# Swapping residues in a nanobody against a cysteine-rich repeat protein

The target, a cysteine-rich repeat-containing protein from Gammaproteobacteria: MQLAKTATKILCTSLLSFGLIACSGHDPVPESKCGEVVKHAQKVLGAMAPSAGELMSQCKAADDSARGCVMAATKKGALAQCL

The starting nanobody: QVQLQESGGGLVQAGGSLRLSCAASGNNIIANEMGWYRQAPGKERELVASIFRSGLAYYADSVKGRFTISRDNAKNTVYLQMNSLKPEDTAVYYCAAIVAYITPGGGIEYTDDDYWGQGTQVTVSS

Folding the sequences together gives this model.
């Protein structure tokens, strides 16, 4: 499968669209993008979102794959799954 | 349909403790997030504490060190232990949850729905 080559090697190893990782088919996201990650999480979770400060702290502590999971999720249930 | 049942509210003196419980019920649900929110008269509803299925918990600054959230994943139940209560903690406390659904094929369906309980009054007298 070319995913082995293309996929970032992805971690997605790729299969990924194949659901091997928590957010299958999602690119990892570096800590330097935590501002975007936190804003996205707040937008999706809405009234149930933790504060920006708490989300920022957890974003910085997370690995690139977990940040990618959050960024790829567009529904509350999927984003909550990443956390 | 998902229903949330709160219990444990009541009247307590300042410095006292209360423990709230909330059970989520519904067919084939997984509670990915459960939490407690409160609304005092004339104020907007605010997050008190939330906890994700992983066990990761978030707290409002005003309750850190005094309140502890926990959950029992097998029962889809969340608890809030409230210690060192102050009059400013007086509010209606609402349980809320974000759920996913287990499909007949064993997959998981995600939605944008969140669910809210009816609320339980907590009153802290000075």
């Amino acid at each position: 499968m070319q995913l082995a080559k293309t996929a970032t090697k992805i971690l997605c190893t790729s299969l990924l669209s194949f659901g091997l990782i928590a957010c299958s088919g999602h690119d990892p996201v570096p800590e330097s993008k935590c501002g975007e990650v936190v804003k996205h999480a707040q937008k999706v979770l809405g009234a149930m979102a933790p504060s920006a400060g708490e989300l920022m702290s957890q974003c910085k502590a997370a690995d690139d794959s977990a940040r990618g999971c959050v960024m790829a999720a567009t529904k509350k249930g999927a984003l909550a799954q990443c956390l | 349909q998902v229903q949330l049942q709160e219990s444990g509210g009541g009247l307590v003196q300042a410095g006292g403790s209360l423990r709230l419980s909330c059970a989520a019920s519904g067919n084939n649900i997984i509670a990915n997030e459960m939490g407690w929110y409160r609304q005092a008269p004339g104020k907007e509803r605010e997050l008190v504490a939330s906890i994700f299925r992983s066990g990761l918990a978030y707290y409002a600054d005003s309750v850190k060190g005094r309140f502890t959230i926990s959950r029992d994943n097998a029962k889809n139940t969340v608890y809030l232990q409230m210690n060192s209560l102050k009059p400013e903690d007086t509010a209606v406390y609402y349980c809320a949850a974000i759920v996913a659904y287990i499909t007949p094929g064993g997959g998981i369906e995600y939605t944008d729905d969140d669910y809210w309980g009816q609320g339980t009054q907590v009153t802290v007298s000075s």

The site on the target combines loop residues, including Met48, Pro50, Lys75 and Leu83, with helical ones, including Glu54, Leu55, Gln58, Lys76, Gly77, Ala80 and Gln81. Numbering is sequential along each chain and follows no antibody scheme. None of these binders has been made or assayed, and all structures and outcomes are computed. Each trial is compared with the parent sequence, the best design up to that point.

## S50R

In which direction does S50R push predicted binding? Sharply downward. The binder's Ser50, in CDR2, only grazes the target's Pro50, and with arginine the complex cannot be modelled reliably. A long, charged side chain probably has no room there.

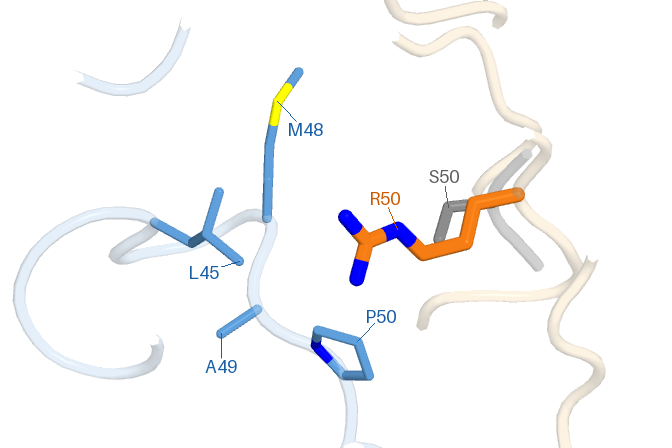
S50R near the target's Met48 and Pro50, with the old side chain gray, the new one orange and target residues blue. In every panel, a dashed line is a polar contact in that particular model; the text goes by what most predictions agree on, which may be fewer bonds.

## F52Y/A97G/T111W

Is any binding benefit expected from F52Y/A97G/T111W? None; the set is a liability. In CDR2, Tyr52 keeps the phenylalanine's contacts with the target's Ala80 and Leu83 but loses Pro50. In CDR3, Gly97 still just brushes the target's Met48, and Trp111 retains the backbone hydrogen bond to Gly77. The added hydroxyl may suit a nonpolar patch poorly, though no swap is tested alone.

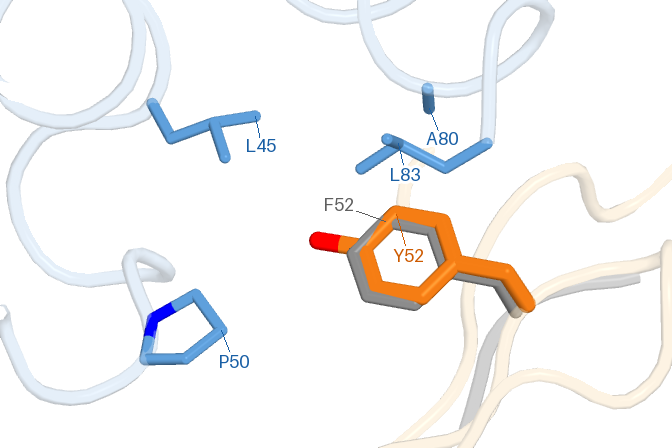
F52Y beside the target's Pro50, Ala80 and Leu83.

## N32G

After N32G, is the binder predicted to attach better than before? No, far less well. Asn32, in CDR1, lies against the target's Ala80 and Gln81 and hydrogen-bonds to Gln81 and the Gly77 backbone. Glycine hardly reaches this surface, so the swap probably leaves a gap and may loosen the loop.

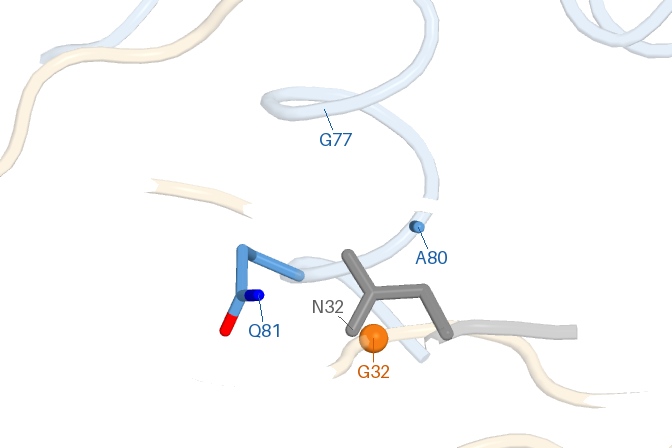
N32G beside the target's Gly77, Ala80 and Gln81.

## I98L

Up, down or flat: how does I98L affect modelled binding? Down, by a lot. Ile98, in CDR3, rests against the target's Met48 and Lys76, whereas the leucine variant has no dependable placement. Leucine is just as hydrophobic but branches farther from the backbone, which suggests that shape matters here.

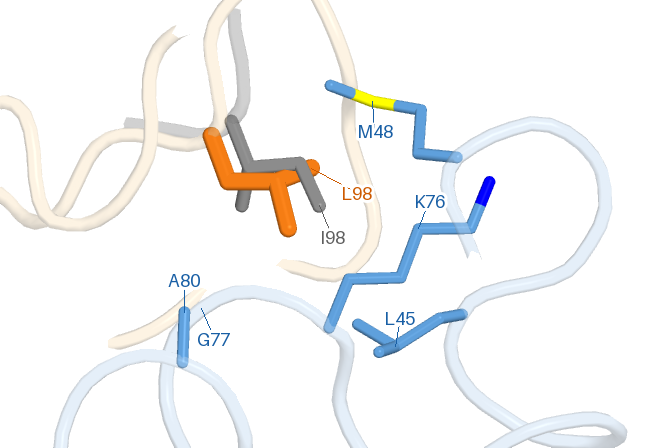
I98L among the target's Met48, Lys76 and Ala80.

## R53N/A97V/D112W

Should R53N/A97V/D112W be a priority when choosing binders to make? No; predicted binding falls steeply. Arg53, in CDR2, has no lasting target contact and Ala97 very little, but Asp112, in CDR3, meets the target's Lys75 and hydrogen-bonds to the Lys76 backbone. The variant yields no trustworthy complex. Replacing an acid beside these lysines with a bulky ring is one possible cause.

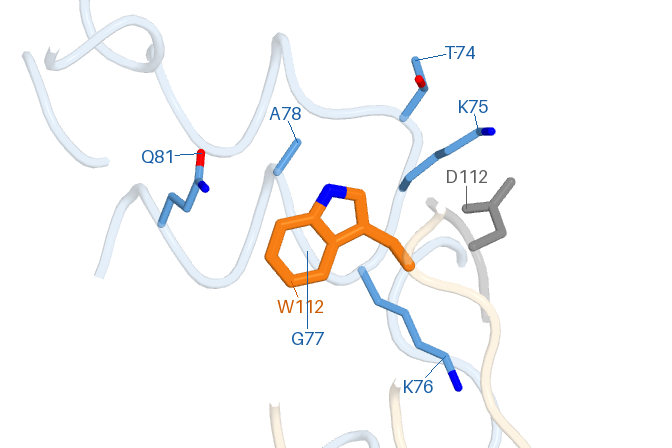
D112W beside the target's Lys75 and Lys76.

## Y58F

Which way does Y58F move computed binding? Upward, so it enters the parent sequence. This CDR2 ring covers the target's Pro50, Glu54, Leu55 and Gln58 with or without its hydroxyl. The tyrosine shows no hydrogen bond to the target, so phenylalanine may avoid the cost of burying a polar group.

Elsewhere, the binder's Leu56 gains contact with Leu83 and Ile98 with Ala80, while its Glu33 and Ala96 draw away from Met48.

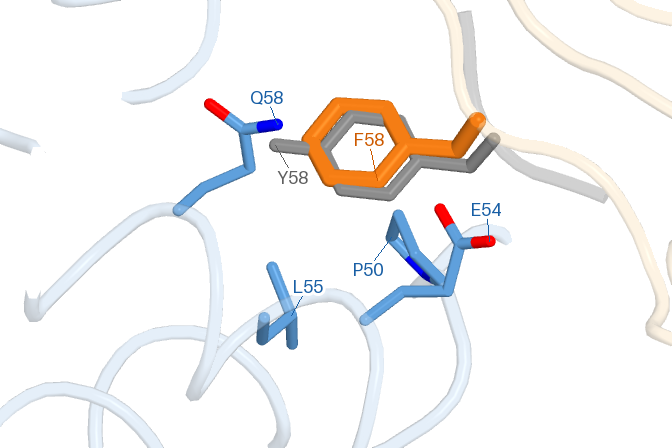
Y58F against the target's Pro50, Glu54, Leu55 and Gln58.

## F52H

Does F52H bring any predicted benefit? None; it is a serious liability. Phe52 sits against the target's Ala80 and Leu83, and with histidine no convincing complex emerges. A smaller, more polar ring is probably a poor partner for those hydrocarbon side chains.

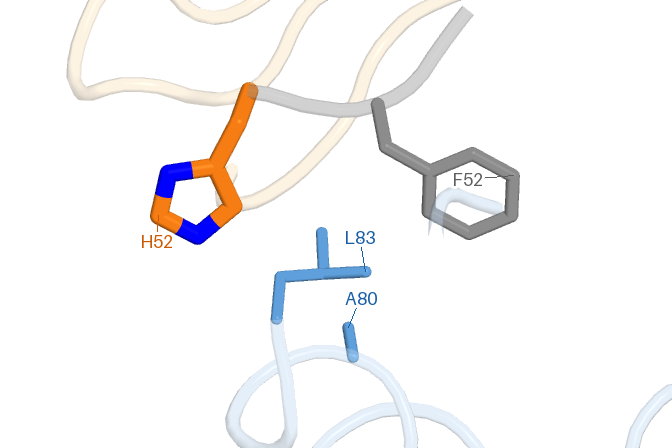
F52H beside the target's Ala80 and Leu83.

## N32V/S54G/A57K

With N32V/S54G/A57K, is the binder expected to attach better? Yes, and all three swaps join the parent sequence. Val32 gives up the asparagine's hydrogen bonds but stays against the target's Ala80. In CDR2, Gly54 loses the serine's hydrogen bond to the Leu83 backbone, and Lys57 comes into faint contact with the target's Gln58.

The contacts do not explain the gain. Valine may fill space that glycine left empty at position 32, but no single swap can take the credit.

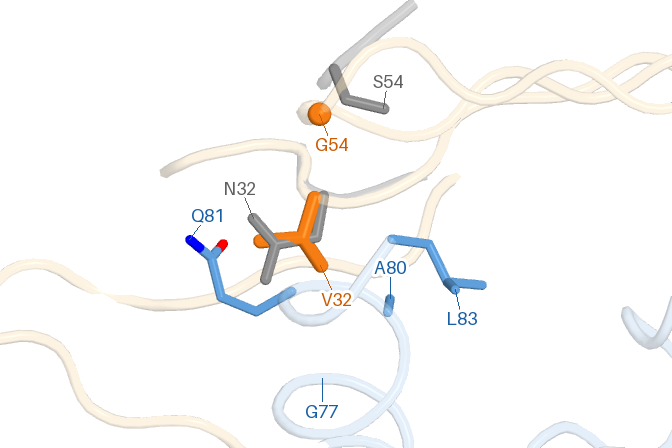
N32V and S54G near the target's Gly77, Ala80, Gln81 and Leu83.

## A100H

Is predicted binding up, down or flat with A100H? Far down. Ala100, in CDR3, has no stable contact with the target, while histidine presses against Gly77 and Gln81 and hydrogen-bonds to Gln81 and the Gly77 backbone. These added contacts do not account for the loss. Burying the polar ring or straining the loop may cost more than they return.

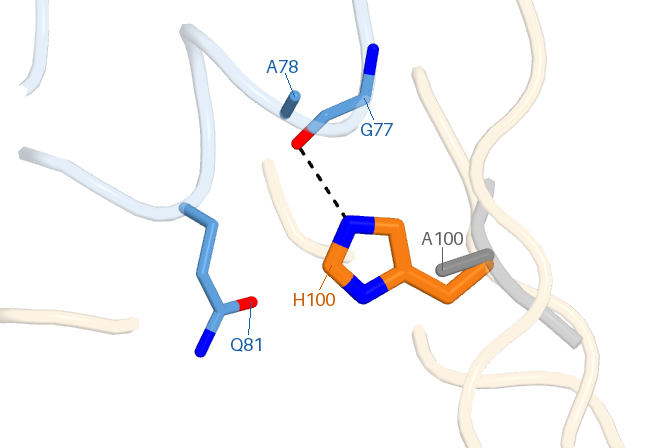
A100H beside the target's Gly77, Ala78 and Gln81.

## L56F

Does L56F deserve priority for synthesis? No; computed binding drops heavily. Leu56, in CDR2, touches both Gln58 and Leu83 on the target, but phenylalanine keeps only Leu83. The flat, rigid ring seems to fit between them less well than a branched chain.

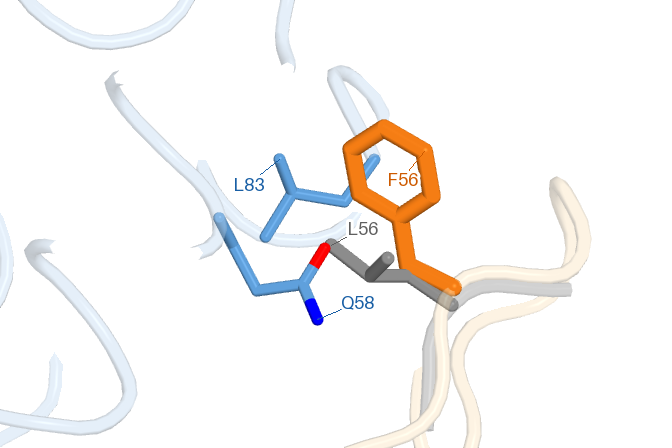
L56F near the target's Gln58 and Leu83.

## F58I

In which direction does F58I shift modelled binding? Downward. Isoleucine holds on to the target's Pro50 and Glu54 but loses Leu55 and Gln58. Hydrophobicity alone appears insufficient where a ring can span the face of the helix.

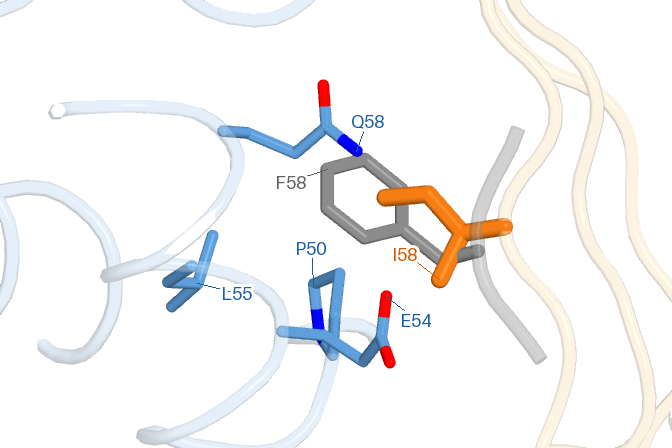
F58I against the target's Pro50, Glu54, Leu55 and Gln58.

## I98V

Is there a predicted binding benefit from I98V? No, it is a drawback. Valine still meets the target's Met48 and Lys76 but falls short of Ala80. It shares isoleucine's branching next to the backbone while lacking one carbon. Together with the larger loss for leucine, this suggests that both branching and reach count.

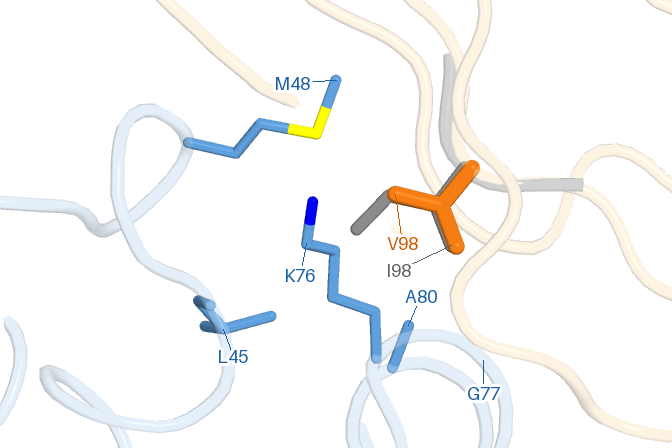
I98V among the target's Met48, Lys76 and Ala80.

## S50Y/A97S/D112M

Should the binder attach better after S50Y/A97S/D112M, according to the prediction? No, much less well. The variant cannot be placed on the target with confidence. It enlarges the binder's Ser50 beside the target's Pro50, adds a hydroxyl near Met48 and removes the acid beside Lys75 and Lys76. Crowding or lost charge pairing could be responsible, but the effects cannot be separated.

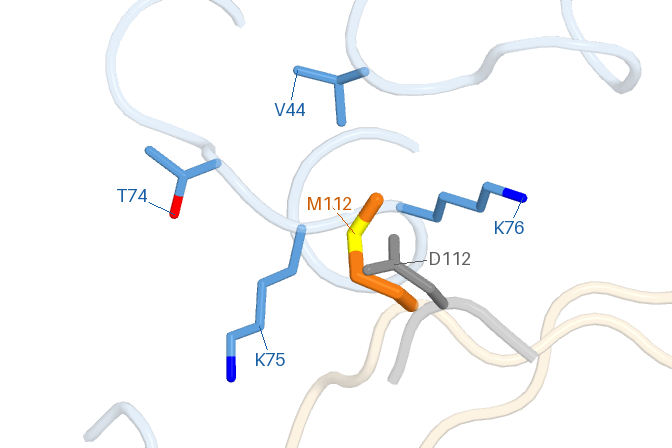
D112M beside the target's Lys75 and Lys76.

## R53Y/F58V/Y110N

Up, down or flat: what does R53Y/F58V/Y110N do to computed binding? Down, steeply. Tyr53 loses the arginine's faint touch on the target's Gln81, and Val58, like isoleucine, misses Leu55 and Gln58. In CDR3, Asn110 stays against the target's Gly77 and Ala78 but trades the tyrosine's packing against Gln81 for a hydrogen bond. Lost aromatic surface at 58 and 110 is a plausible explanation.

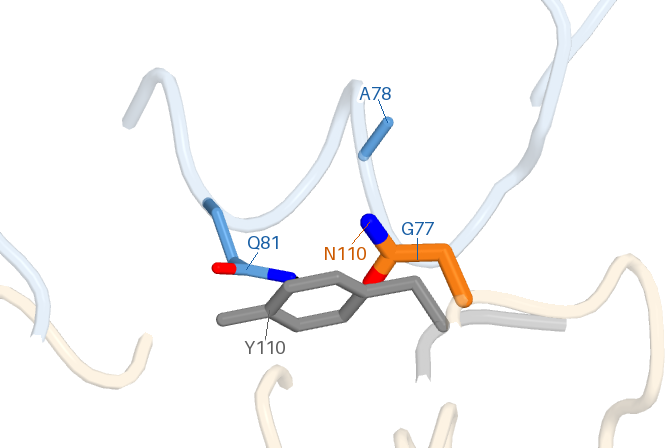
Y110N beside the target's Gly77, Ala78 and Gln81.

## R53K/F58D/Y59N

Is R53K/F58D/Y59N worth prioritizing? No; predicted binding falls. Lys53 skims the target's Gln81 as arginine does, and Asn59, in CDR2, loses a slight contact with Glu54. Asp58 hydrogen-bonds to the target's Ser51 but abandons Leu55 and Gln58 and brings a negative charge close to Glu54.

The framework's Tyr37 also loses its hydrogen bond to the Met48 backbone. These costs probably outweigh the new contacts that the binder's Phe52 and Leu56 make around the target's Pro50.

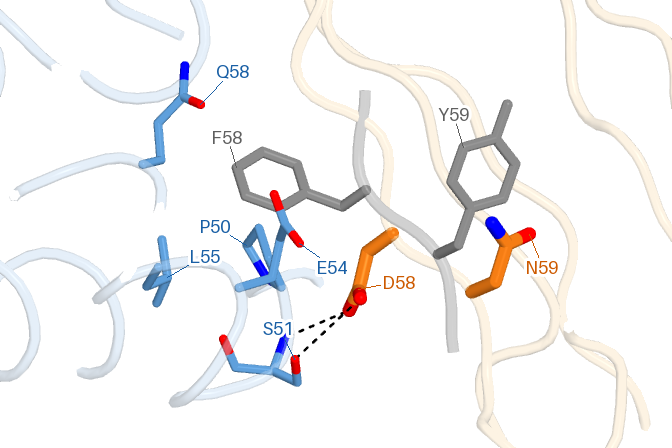
F58D and Y59N near the target's Ser51, Glu54, Leu55 and Gln58.

## E33M/R53I/D114E

Which way does E33M/R53I/D114E push predicted binding? Upward, and the set is carried into the parent sequence. Met33, in CDR1, settles against the target's Met48, which the glutamate only brushed, and Ile53 makes firmer contact with Gln81. In CDR3, Glu114 lies along Met48 and Lys76 without the aspartate's salt bridge to that lysine.

The binder's Leu56 also gains a backbone hydrogen bond with Leu83, and Ala96 returns to Met48. Better nonpolar packing may explain the gain, though the swaps are tested only together.

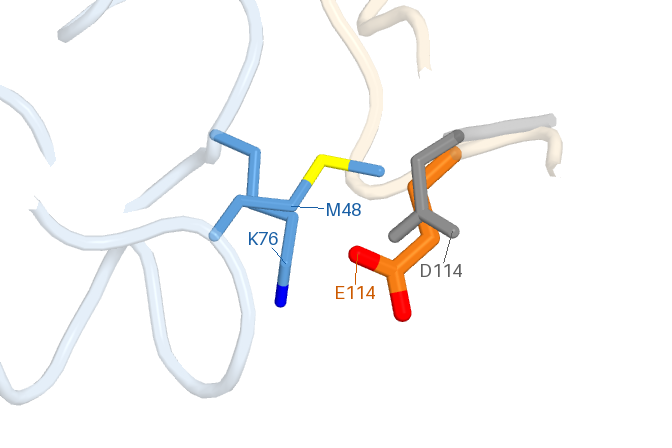
D114E beside the target's Met48 and Lys76.

## V32N/M33Y/G54S

Can any binding benefit be expected from V32N/M33Y/G54S? None; it is a major liability. Asn32 and Ser54 restore their hydrogen bonds to the target's Gly77, Gln81 and Leu83. Tyr33 still touches Met48, and the binder's Glu114 forms a salt bridge with Lys76.

However, the binder's Tyr37 loses its hydrogen bond to Met48, Leu47 leaves Pro50 and Ile53 leaves Gln81. The bulky Tyr33 may displace the framework, but the cause is not isolated.

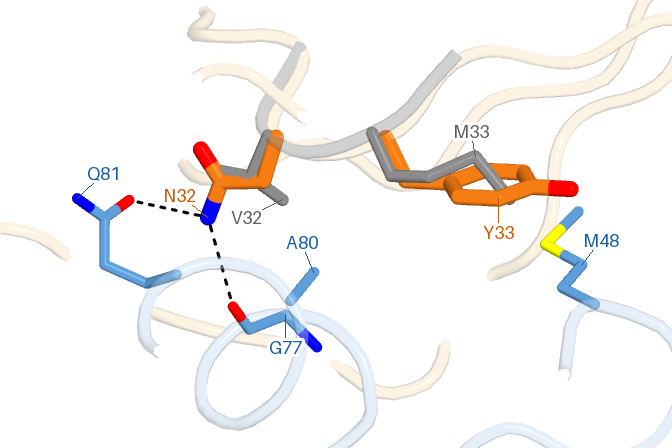
V32N and M33Y near the target's Met48, Gly77, Ala80 and Gln81.

## The resulting design

The best design overall carries N32V/E33M/R53I/S54G/A57K/Y58F/D114E. It is predicted to bind far better than the starting nanobody, and its interface is modelled with confidence.

Its sequence: QVQLQESGGGLVQAGGSLRLSCAASGNNIIAVMMGWYRQAPGKERELVASIFIGGLKFYADSVKGRFTISRDNAKNTVYLQMNSLKPEDTAVYYCAAIVAYITPGGGIEYTDDEYWGQGTQVTVSS

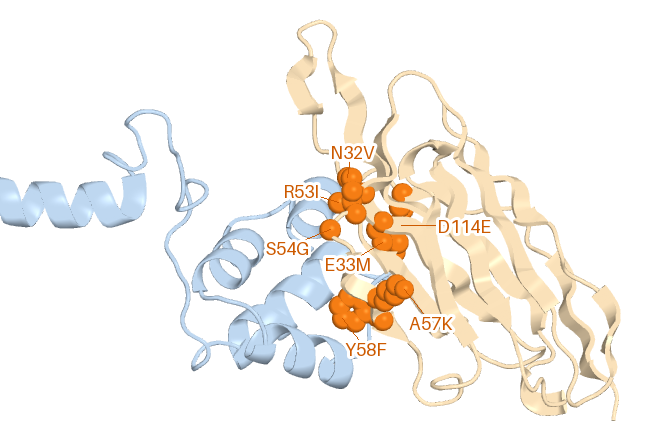
The whole final complex, with the target pale blue, the binder pale orange and side chains that differ from the start as orange spheres.

## What this target wants from a binder

The predictions favor closely fitted, largely nonpolar side chains. The clearest preferences in the binder are phenylalanine at 58 across the target's Pro50 and adjoining helix, phenylalanine at 52 against Ala80 and Leu83, and leucine at 56 between Gln58 and Leu83. Position 98 favors isoleucine, which reaches Met48, Lys76 and Ala80.

The binder's Met33, Tyr37, Ala96, Glu114 and Trp116 surround the target's Met48. Tyr110, the Thr111 backbone and Asp112 meet the stretch from Lys75 to Gln81, and the framework's Lys64 pairs with Glu54. Val32, Met33, Ile53, Gly54, Lys57 and Glu114 are supported only as parts of combined swaps.

The predictions argue against arginine at 50, glycine at 32, histidine at 52 or 100, phenylalanine at 56, leucine or valine at 98, and losing the ring at 58. More tentatively, they favor keeping the acid at 112. Extra hydrogen bonds alone do not signal improvement here, since several variants gain them and still fall in predicted binding.